Computational notebook: a minibinder against a Deinococcus protein kinase domain

The target was annotated as a serine/threonine protein kinase from Deinococcus, and the sequence used may be only one domain of it.

Target sequence: MRLWPAALVLASAALAAPLTAYGNARFGYLVAAPAGLQAQRSPDNGDGQSWQSADGQVKVSVWGSHAPGVLNQATPAAWMAHSAQGWREQGARLTYRRLLPGAFVLSGFQKDGRIFYQKVLVRNGEEAAVLVVYPVARRAVWDRLAAQVASTLRWGQ

The binder was a 67-residue helical minibinder, changed by one or two substitutions at a time.

Starting design: SQSEYQKKFDKLFLAIIDAIEKGDAKKAKKILKSKELKELFEKLDDGEKQRFLQRRPLIKSKIKKLE

Predicted starting complex, target first:
């Protein structure tokens, strides 16, 4: 069996990205967007939120969805396949796909050359999604930060 | 306003779903291809557009199975 290192001592300083919590009561999900992004006007119907950088080059969007029975999919893999097809129909190039318990991640390049990173939670005919879009020039920061934002997406119950 | 465009779009979306549930592929396809749906779609915010675009292949598949 694996043994842990004897005497391993790590620096105890934890660095947390400054994130601002968002909760959506209509669809029951939570996410945190990076501090410093400007929240845009939220829809009156309570159906999601978006944030963007002051120059508009970076965008974070979240949304929920109830899938009526005719749109419901039996597995996260089936949901991922339809989302991936939707991206391909938009002219996107997918470079990363990951299936997780009750979730999936898709990432790649939009038609306009920007990078997208999307995580989707799926349960009982429902989905909750976060999408981060950023230019290639900002990869040094946003490759990691997009994954961090996506990791905060969870069901609130 | 933006909320009014979303409400009108959602109404058409639900009409597509209702037509599919009733087995009326012709009506569902007509609404899906309508100028009104396309014009309302272009007024949605980015997240709302993506939600629809990622559902659209499944909607097309369901309509095709009814034909």
């Amino acid at each position: 069996m694996r043994l842990w290192p004897a005497a391993l001592v790590l620096a105890s300083a934890a660095l947390a990205a400054p994130l601002t919590a968002y909760g959506n009561a209509r669809f029951g999900y939570l996410v945190a967007a990076p501090a410093g992004l400007q929240a845009q006007r939220s829809p009156d119907n309570g159906d999601g939120q978006s944030w963007q950088s002051a120059d508009g080059q970076v965008k974070v969007s979240v949304w929920g969805s109830h899938a009526p029975g005719v749109l419901n999919q039996a597995t996260p893999a089936a949901w991922m396949a339809h989302s991936a097809q939707g991206w391909r129909e938009q002219g996107a190039r997918l470079t990363y796909r990951r299936l997780l318990p009750g979730a999936f991640v898709l990432s790649g390049f939009q038609k306009d050359g920007r990078i997208f990173y999307q995580k989707v939670l799926v349960r009982n005919g429902e989905e909750a999604a976060v999408l981060v879009v950023y230019p290639v020039a900002r990869r040094a920061v946003w490759d990691r930060l997009a994954a961090q934002v996506a990791s905060t997406l969870r069901w609130g119950q | 306003s933006q909320s009014e465009y979303q409400k009108k779009f959602d109404k058409l979306f639900l009409a597509i779903i209702d037509a599919i549930e009733k087995g009326d592929a012709k009506k569902a396809k007509k609404i899906l291809k309508s100028k009104e749906l396309k014009e309302l779609f272009e007024k949605l915010d980015d997240g709302e557009k993506q939600r629809f675009l990622q559902r659209r292949p499944l909607i097309k598949s369901k309509i095709k199975k009814l034909e």

The site combined a strand surface (including K59, S61, W63 and S65), helical segments (V70 and L71; S83, W87, E89 and Q90) and loops carrying D47 and P68. It therefore offered greasy and aromatic surface beside charged and polar groups. Most of the binder's contacts came from helix 1 and helix 4. Every structure here was a model, and whether a change helped or hurt binding was likewise computed, never tested at the bench. Each design was compared with the baseline, meaning the best design so far.

1. Design 1 carried two substitutions, F13→M in helix 1 and Q54→K in helix 4. The pair was disfavored by the calculation. In the baseline, binder Q54 hydrogen-bonded to target S83 and Q118 and packed against W87; F13 touched L71 only lightly. K54 instead formed a salt bridge with target E127, while M13 had no lasting contact. The binder also shifted, and I17 lost its packing on P68 and V70. The new charge pair probably did not repay those losses. The baseline stayed.

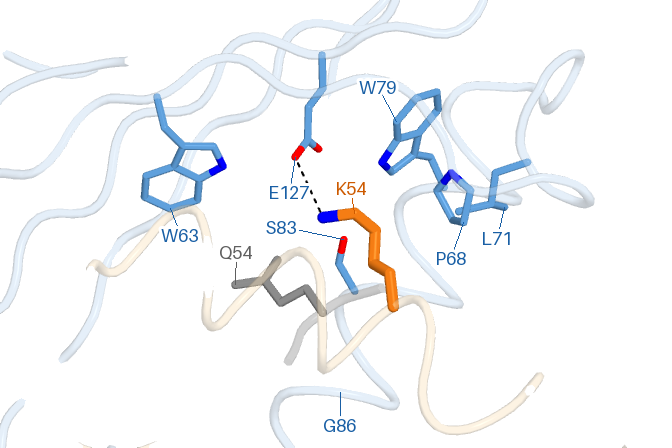
Q54→K near target residues W63, S83 and E127, with the old side chain gray, the new one orange and the target's residues blue. Only one of the repeated predictions is pictured each time, with dashes for its possible hydrogen bonds; the description keeps to bonds found in a majority of the models.

2. Design 2 replaced two helix 4 arginines, R51→W and R55→I. It scored far below the baseline. R51 had paired with target D47, packed on W63 and S65, and hydrogen-bonded to the backbone of G64; R55 had hydrogen-bonded to S65 and the backbone of H66. The model gave no reliable placement for the variant, so its new contacts could not be read. Neither replacement carries a positive charge to offer D47, a likely part of the problem. The baseline was kept.

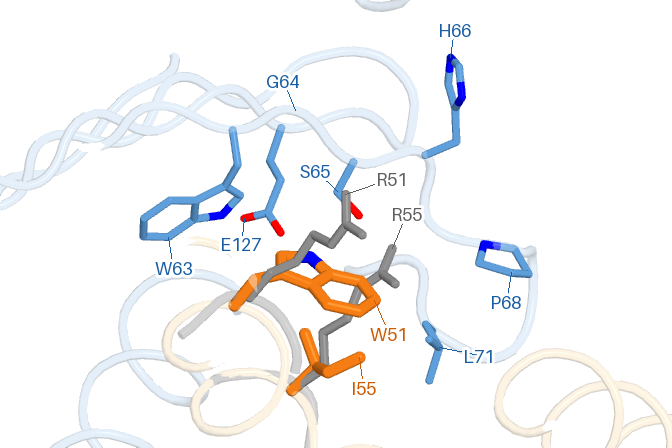
R51→W and R55→I, with the variant laid onto the earlier design's pose, near target residues W63, G64, S65 and H66.

3. Design 3 changed neighbors at the start of helix 4, D45→N in the loop and D46→F in the helix. The modelled interaction got weaker. D46 had made a salt bridge with target K59; F46 packed on S61, W63 and L131 instead. N45 gained hydrogen bonds to D47 and the backbone of G64, but the pose moved, and R51 lost its own bond to that backbone. An aromatic ring cannot replace a charge partner for lysine, which may explain the drop. Neither substitution was carried forward.

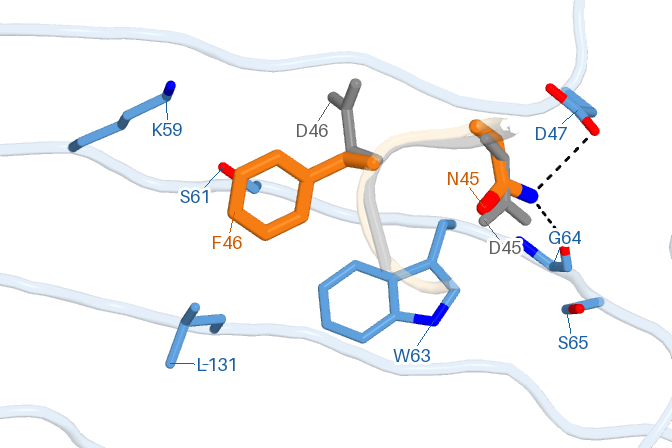
D46→F and D45→N, with the old binder laid onto the new pose, near target residues D47, K59, W63 and L131.

4. Design 4 paired Q6→N in helix 1 with Q54→F in helix 4. It was predicted to bind more weakly than the baseline. Q6 had only brushed target N45 and D47, and N6 held no steady contact. F54 packed on W79, S83, F104 and E127, but the hydrogen bonds from Q54 to S83 and Q118 were gone. Phenylalanine's side chain cannot hydrogen-bond as glutamine's does, a plausible cost here. The baseline remained unchanged.

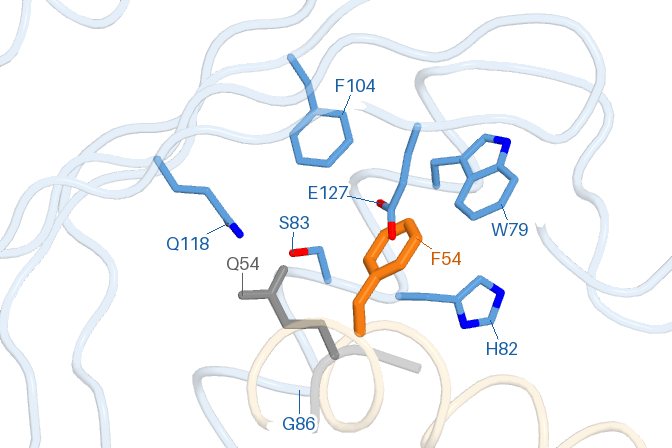
Q54→F near target residues W79, S83, F104, Q118 and E127.

5. Design 5 combined I17→Y in helix 1 with R51→Q in helix 4. The calculation disfavored it by a large margin. I17 had packed on a greasy patch of target P68, V70 and L71, while R51 held the salt bridge with D47. No trustworthy pose emerged for the variant. Glutamine is neutral and could not keep that salt bridge, and tyrosine brings a polar hydroxyl to a greasy patch; either could have contributed. The baseline stood.

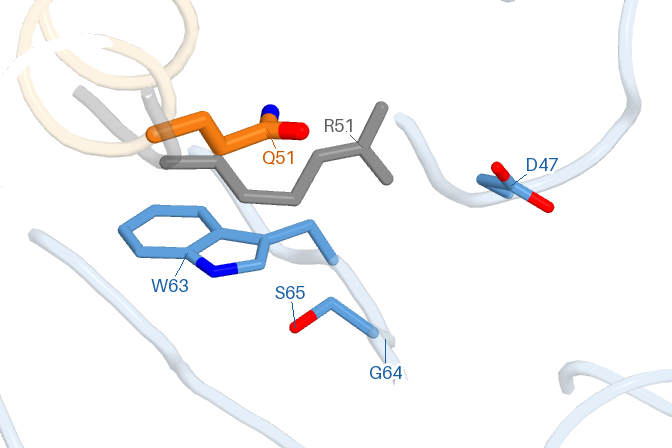
R51→Q near target residues D47, W63, G64 and S65.

6. Design 6 made two helix 4 substitutions, Q54→N and K60→D. It was expected to hurt binding badly. Q54 had bonded to target S83 and Q118, and K60 had made a salt bridge with E89. The variant could not be placed dependably. Aspartate puts a negative charge where the target is also negative, so repulsion from E89 was a likely factor; asparagine's shorter side chain may have added to it. Neither change was adopted.

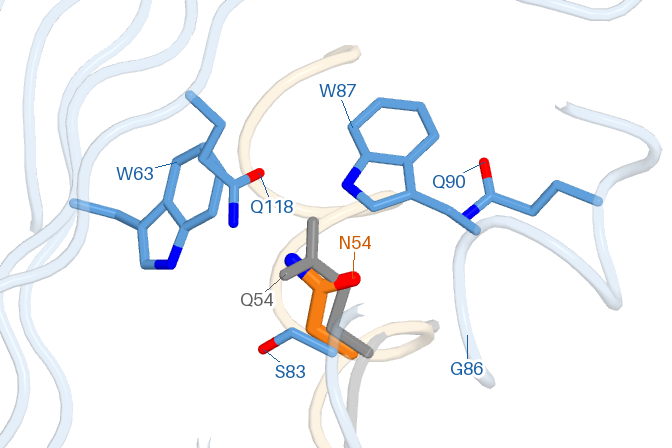
Q54→N, with the variant laid onto the earlier design's pose, near target residues S83, W87, Q90 and Q118.

7. Design 7 tried Q54→M and R56→Y, both in helix 4. It scored below the baseline. M54 packed on target W79, S83, V120 and E127, giving up the hydrogen bonds to S83 and Q118 and the packing on W87. Y56, like R56 before it, made only slight contact with E89. Binder Q50 also lost its hydrogen bond to Q90. Trading polar contacts for greasy ones again appeared unhelpful, though the pair could not be separated. The baseline was retained.

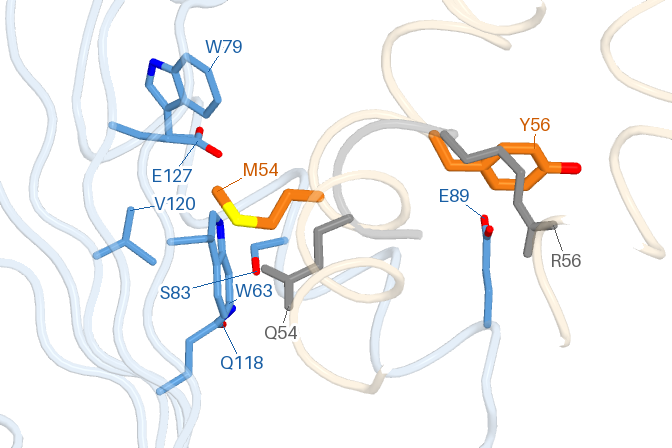
Q54→M and R56→Y near target residues W79, S83, E89, Q118 and V120.

8. Design 8 made a single substitution in helix 4, L53→F. The modelled interaction weakened. L53 had packed on target Q90, and F53 did the same, so the direct contact survived. Nearby, however, Q54 lost its packing on W87. The bulkier ring may have disturbed its neighbor, but the contacts did not settle the matter. L53 stayed in the baseline.

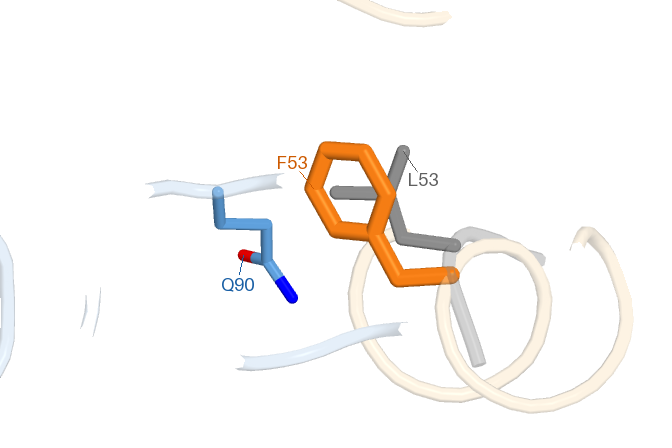
L53→F near target residue Q90.

9. Design 9 joined Q2→M, near the start of helix 1, to R56→Y in helix 4. It fell far below the baseline. Q2 had packed on target R41, and R56 had made only slight contact with E89. With no dependable pose to inspect, and such modest contacts at stake, the size of the drop was left unexplained. Both original residues were kept.

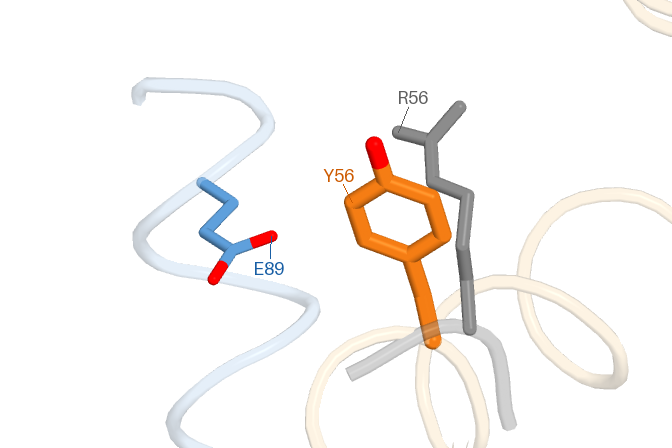
R56→Y near target residue E89.

10. Design 10 made one substitution at the start of helix 4, G47→F. It was favored by the calculation and became the new baseline. Glycine, with no side chain to offer, had only grazed target S61 and W63. F47 packed on P43, D47, G48 and W63. An aromatic ring suits a surface containing proline and tryptophan, which probably accounts for the predicted gain. F47 was carried forward.

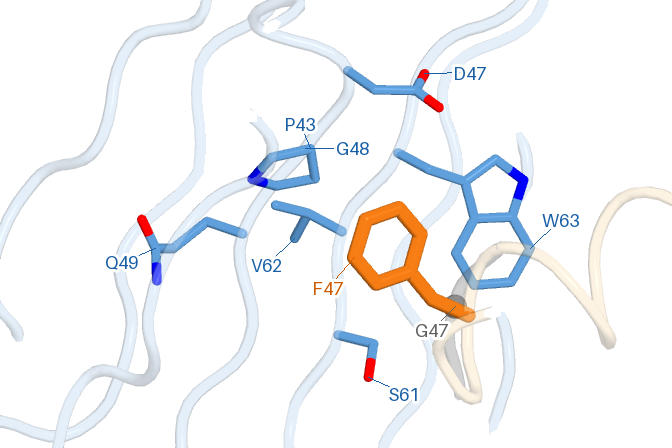
G47→F near target residues P43, D47, G48 and W63.

11. Design 11, built on the F47 baseline, cut one helix 4 side chain short, R55→A. It was predicted to bind far more weakly. R55 had hydrogen-bonded to target S65 and to the backbone of H66. Alanine can make neither bond through its side chain, and the model no longer found a dependable pose. As the only change, it tied the loss directly to removing this arginine. R55 was restored.

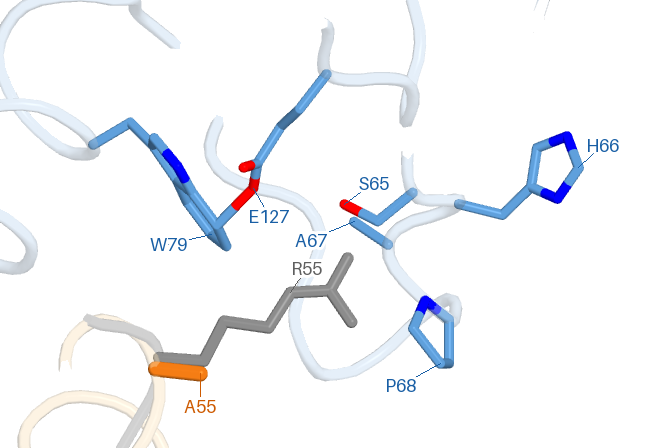
R55→A, with the variant laid onto the earlier design's pose, near target residues S65, H66 and E127.

12. Design 12 paired D45→L in the loop before helix 4 with R51→K in the helix. The modelled interaction got stronger, and both substitutions entered the baseline. D45 had held no steady contact, whereas L45 packed on target P43, a reasonable match of greasy surfaces. K51 kept the salt bridge with D47 and the packing on W63, added S65, and gave up the hydrogen bond to the backbone of G64. Which substitution brought the gain was not yet clear.

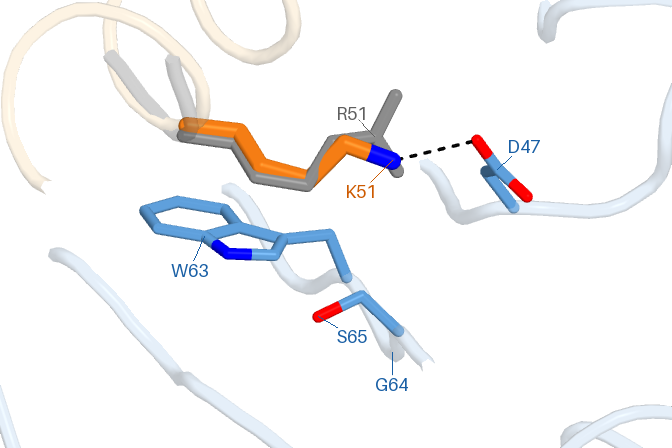
R51→K near target residues D47, W63, G64 and S65.

13. Design 13 changed helix 4 twice, K51→R and L53→K. It scored far below the new baseline. K51 had paired with target D47, and L53 had packed on Q90. The variant had no pose firm enough to show what replaced those contacts. Arginine keeps the positive charge at 51, so lysine's charge in place of greasy L53 looked the likelier fault, but this pair alone could not prove it. The baseline stayed.

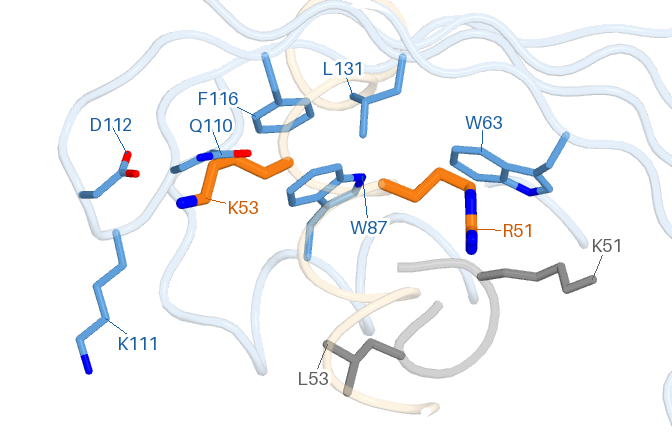
K51→R and L53→K, with the variant laid onto the earlier design's pose, near target residues W63, W87, K111 and L131.

14. Design 14 combined Q54→H with K60→E in helix 4. It was strongly disfavored by the calculation. H54 kept its hydrogen bond to target S83 and the packing on S83 and W87, but lost the bond to Q118. E60 placed a negative charge near E89 where K60 had made a salt bridge. That reversal from attraction to repulsion was the plainest candidate, though the histidine's share remained unknown. Neither substitution was kept.

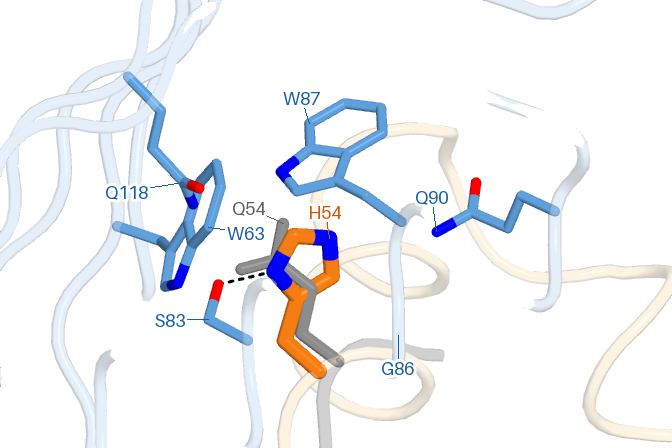
Q54→H near target residues S83, W87, Q90 and Q118.

15. Design 15 made the single helix 4 substitution K60→R. Its score was about level with the baseline, so K60 stayed. Both side chains formed a salt bridge with target E89. Keeping the positive charge apparently kept what mattered at this position.

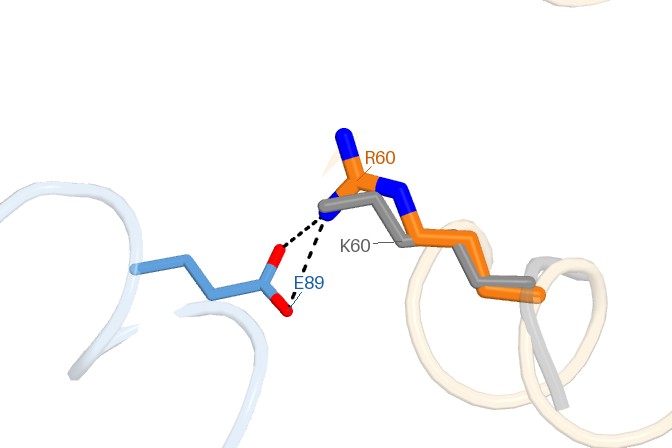
K60→R near target residue E89.

16. Design 16 tested K51→R alone in helix 4. The calculation saw essentially no change. R51 kept the salt bridge with target D47 and the packing on W63, and regained the hydrogen bond to the backbone of G64. Against that, R55 lost contacts with S65 and E127, and S3 lost packing on D44. These shifts may have balanced out. The result also implied that L45 brought most of Design 12's gain, and that L53→K did most of the harm in Design 13. K51 remained.

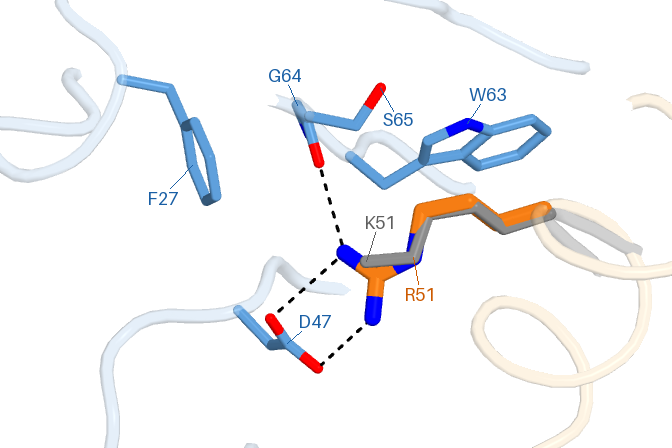
K51→R near target residues D47, W63, G64 and S65.

17. Design 17 made one helix 4 substitution, Q50→F. It was predicted to bind far more weakly. Q50 had packed on target W63 and W87 and hydrogen-bonded to Q90. F50 still packed on both tryptophans and added L131, but the bond to Q90 disappeared. Losing that polar partner may explain much of the drop, since the aromatic contacts survived. Q50 was kept.

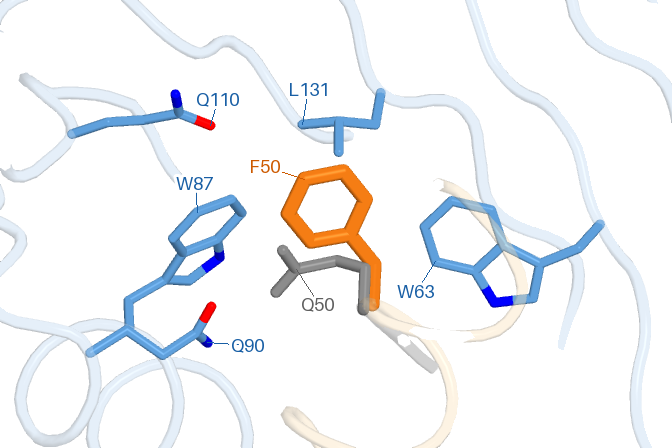
Q50→F near target residues W63, W87, Q90 and L131.

The best design was therefore the Design 12 sequence, carrying G47→F, D45→L and R51→K. Its predicted binding was far better than that of the starting design.

Final design: SQSEYQKKFDKLFLAIIDAIEKGDAKKAKKILKSKELKELFEKLLDFEKQKFLQRRPLIKSKIKKLE

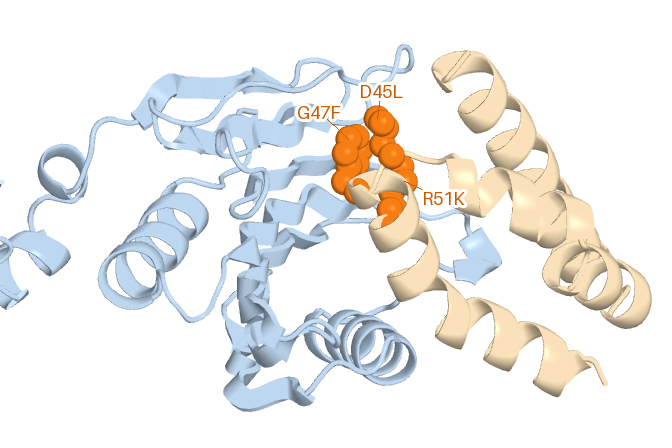
The whole final complex, with the target pale blue, the binder pale orange and the side chains that differ from the start shown as orange spheres.

What this target wanted from a binder, as far as the predictions went, was a polar and charged helix 4 with greasy contacts at its leading edge. They favored phenylalanine at 47, against target P43, G48 and W63, and leucine at 45, against P43. Position 51 wanted a positive charge facing D47, and lysine and arginine served about equally well. Position 60 likewise accepted either one opposite E89; both acidic replacements fell in designs that scored far lower, though each came with a change at 54.

Arginine at 55 and glutamine at 50 had the clearest support, because replacing either one alone was costly. The predictions also favored leucine at 53: phenylalanine alone was worse, and lysine appeared worse still. Glutamine at 54, bonded to S83 and Q118, outlasted lysine, phenylalanine, asparagine, methionine and histidine, but each was tried with a partner, so that lesson is less certain. The same caution applies to keeping D46 opposite K59 and I17 on the patch of P68, V70 and L71.

The predictions advised against acidic residues facing E89, and against giving up helix 4's hydrogen bonds for extra greasy contact. Added greasy bulk looked useful where the binder had been making little contact, as at 45 and 47.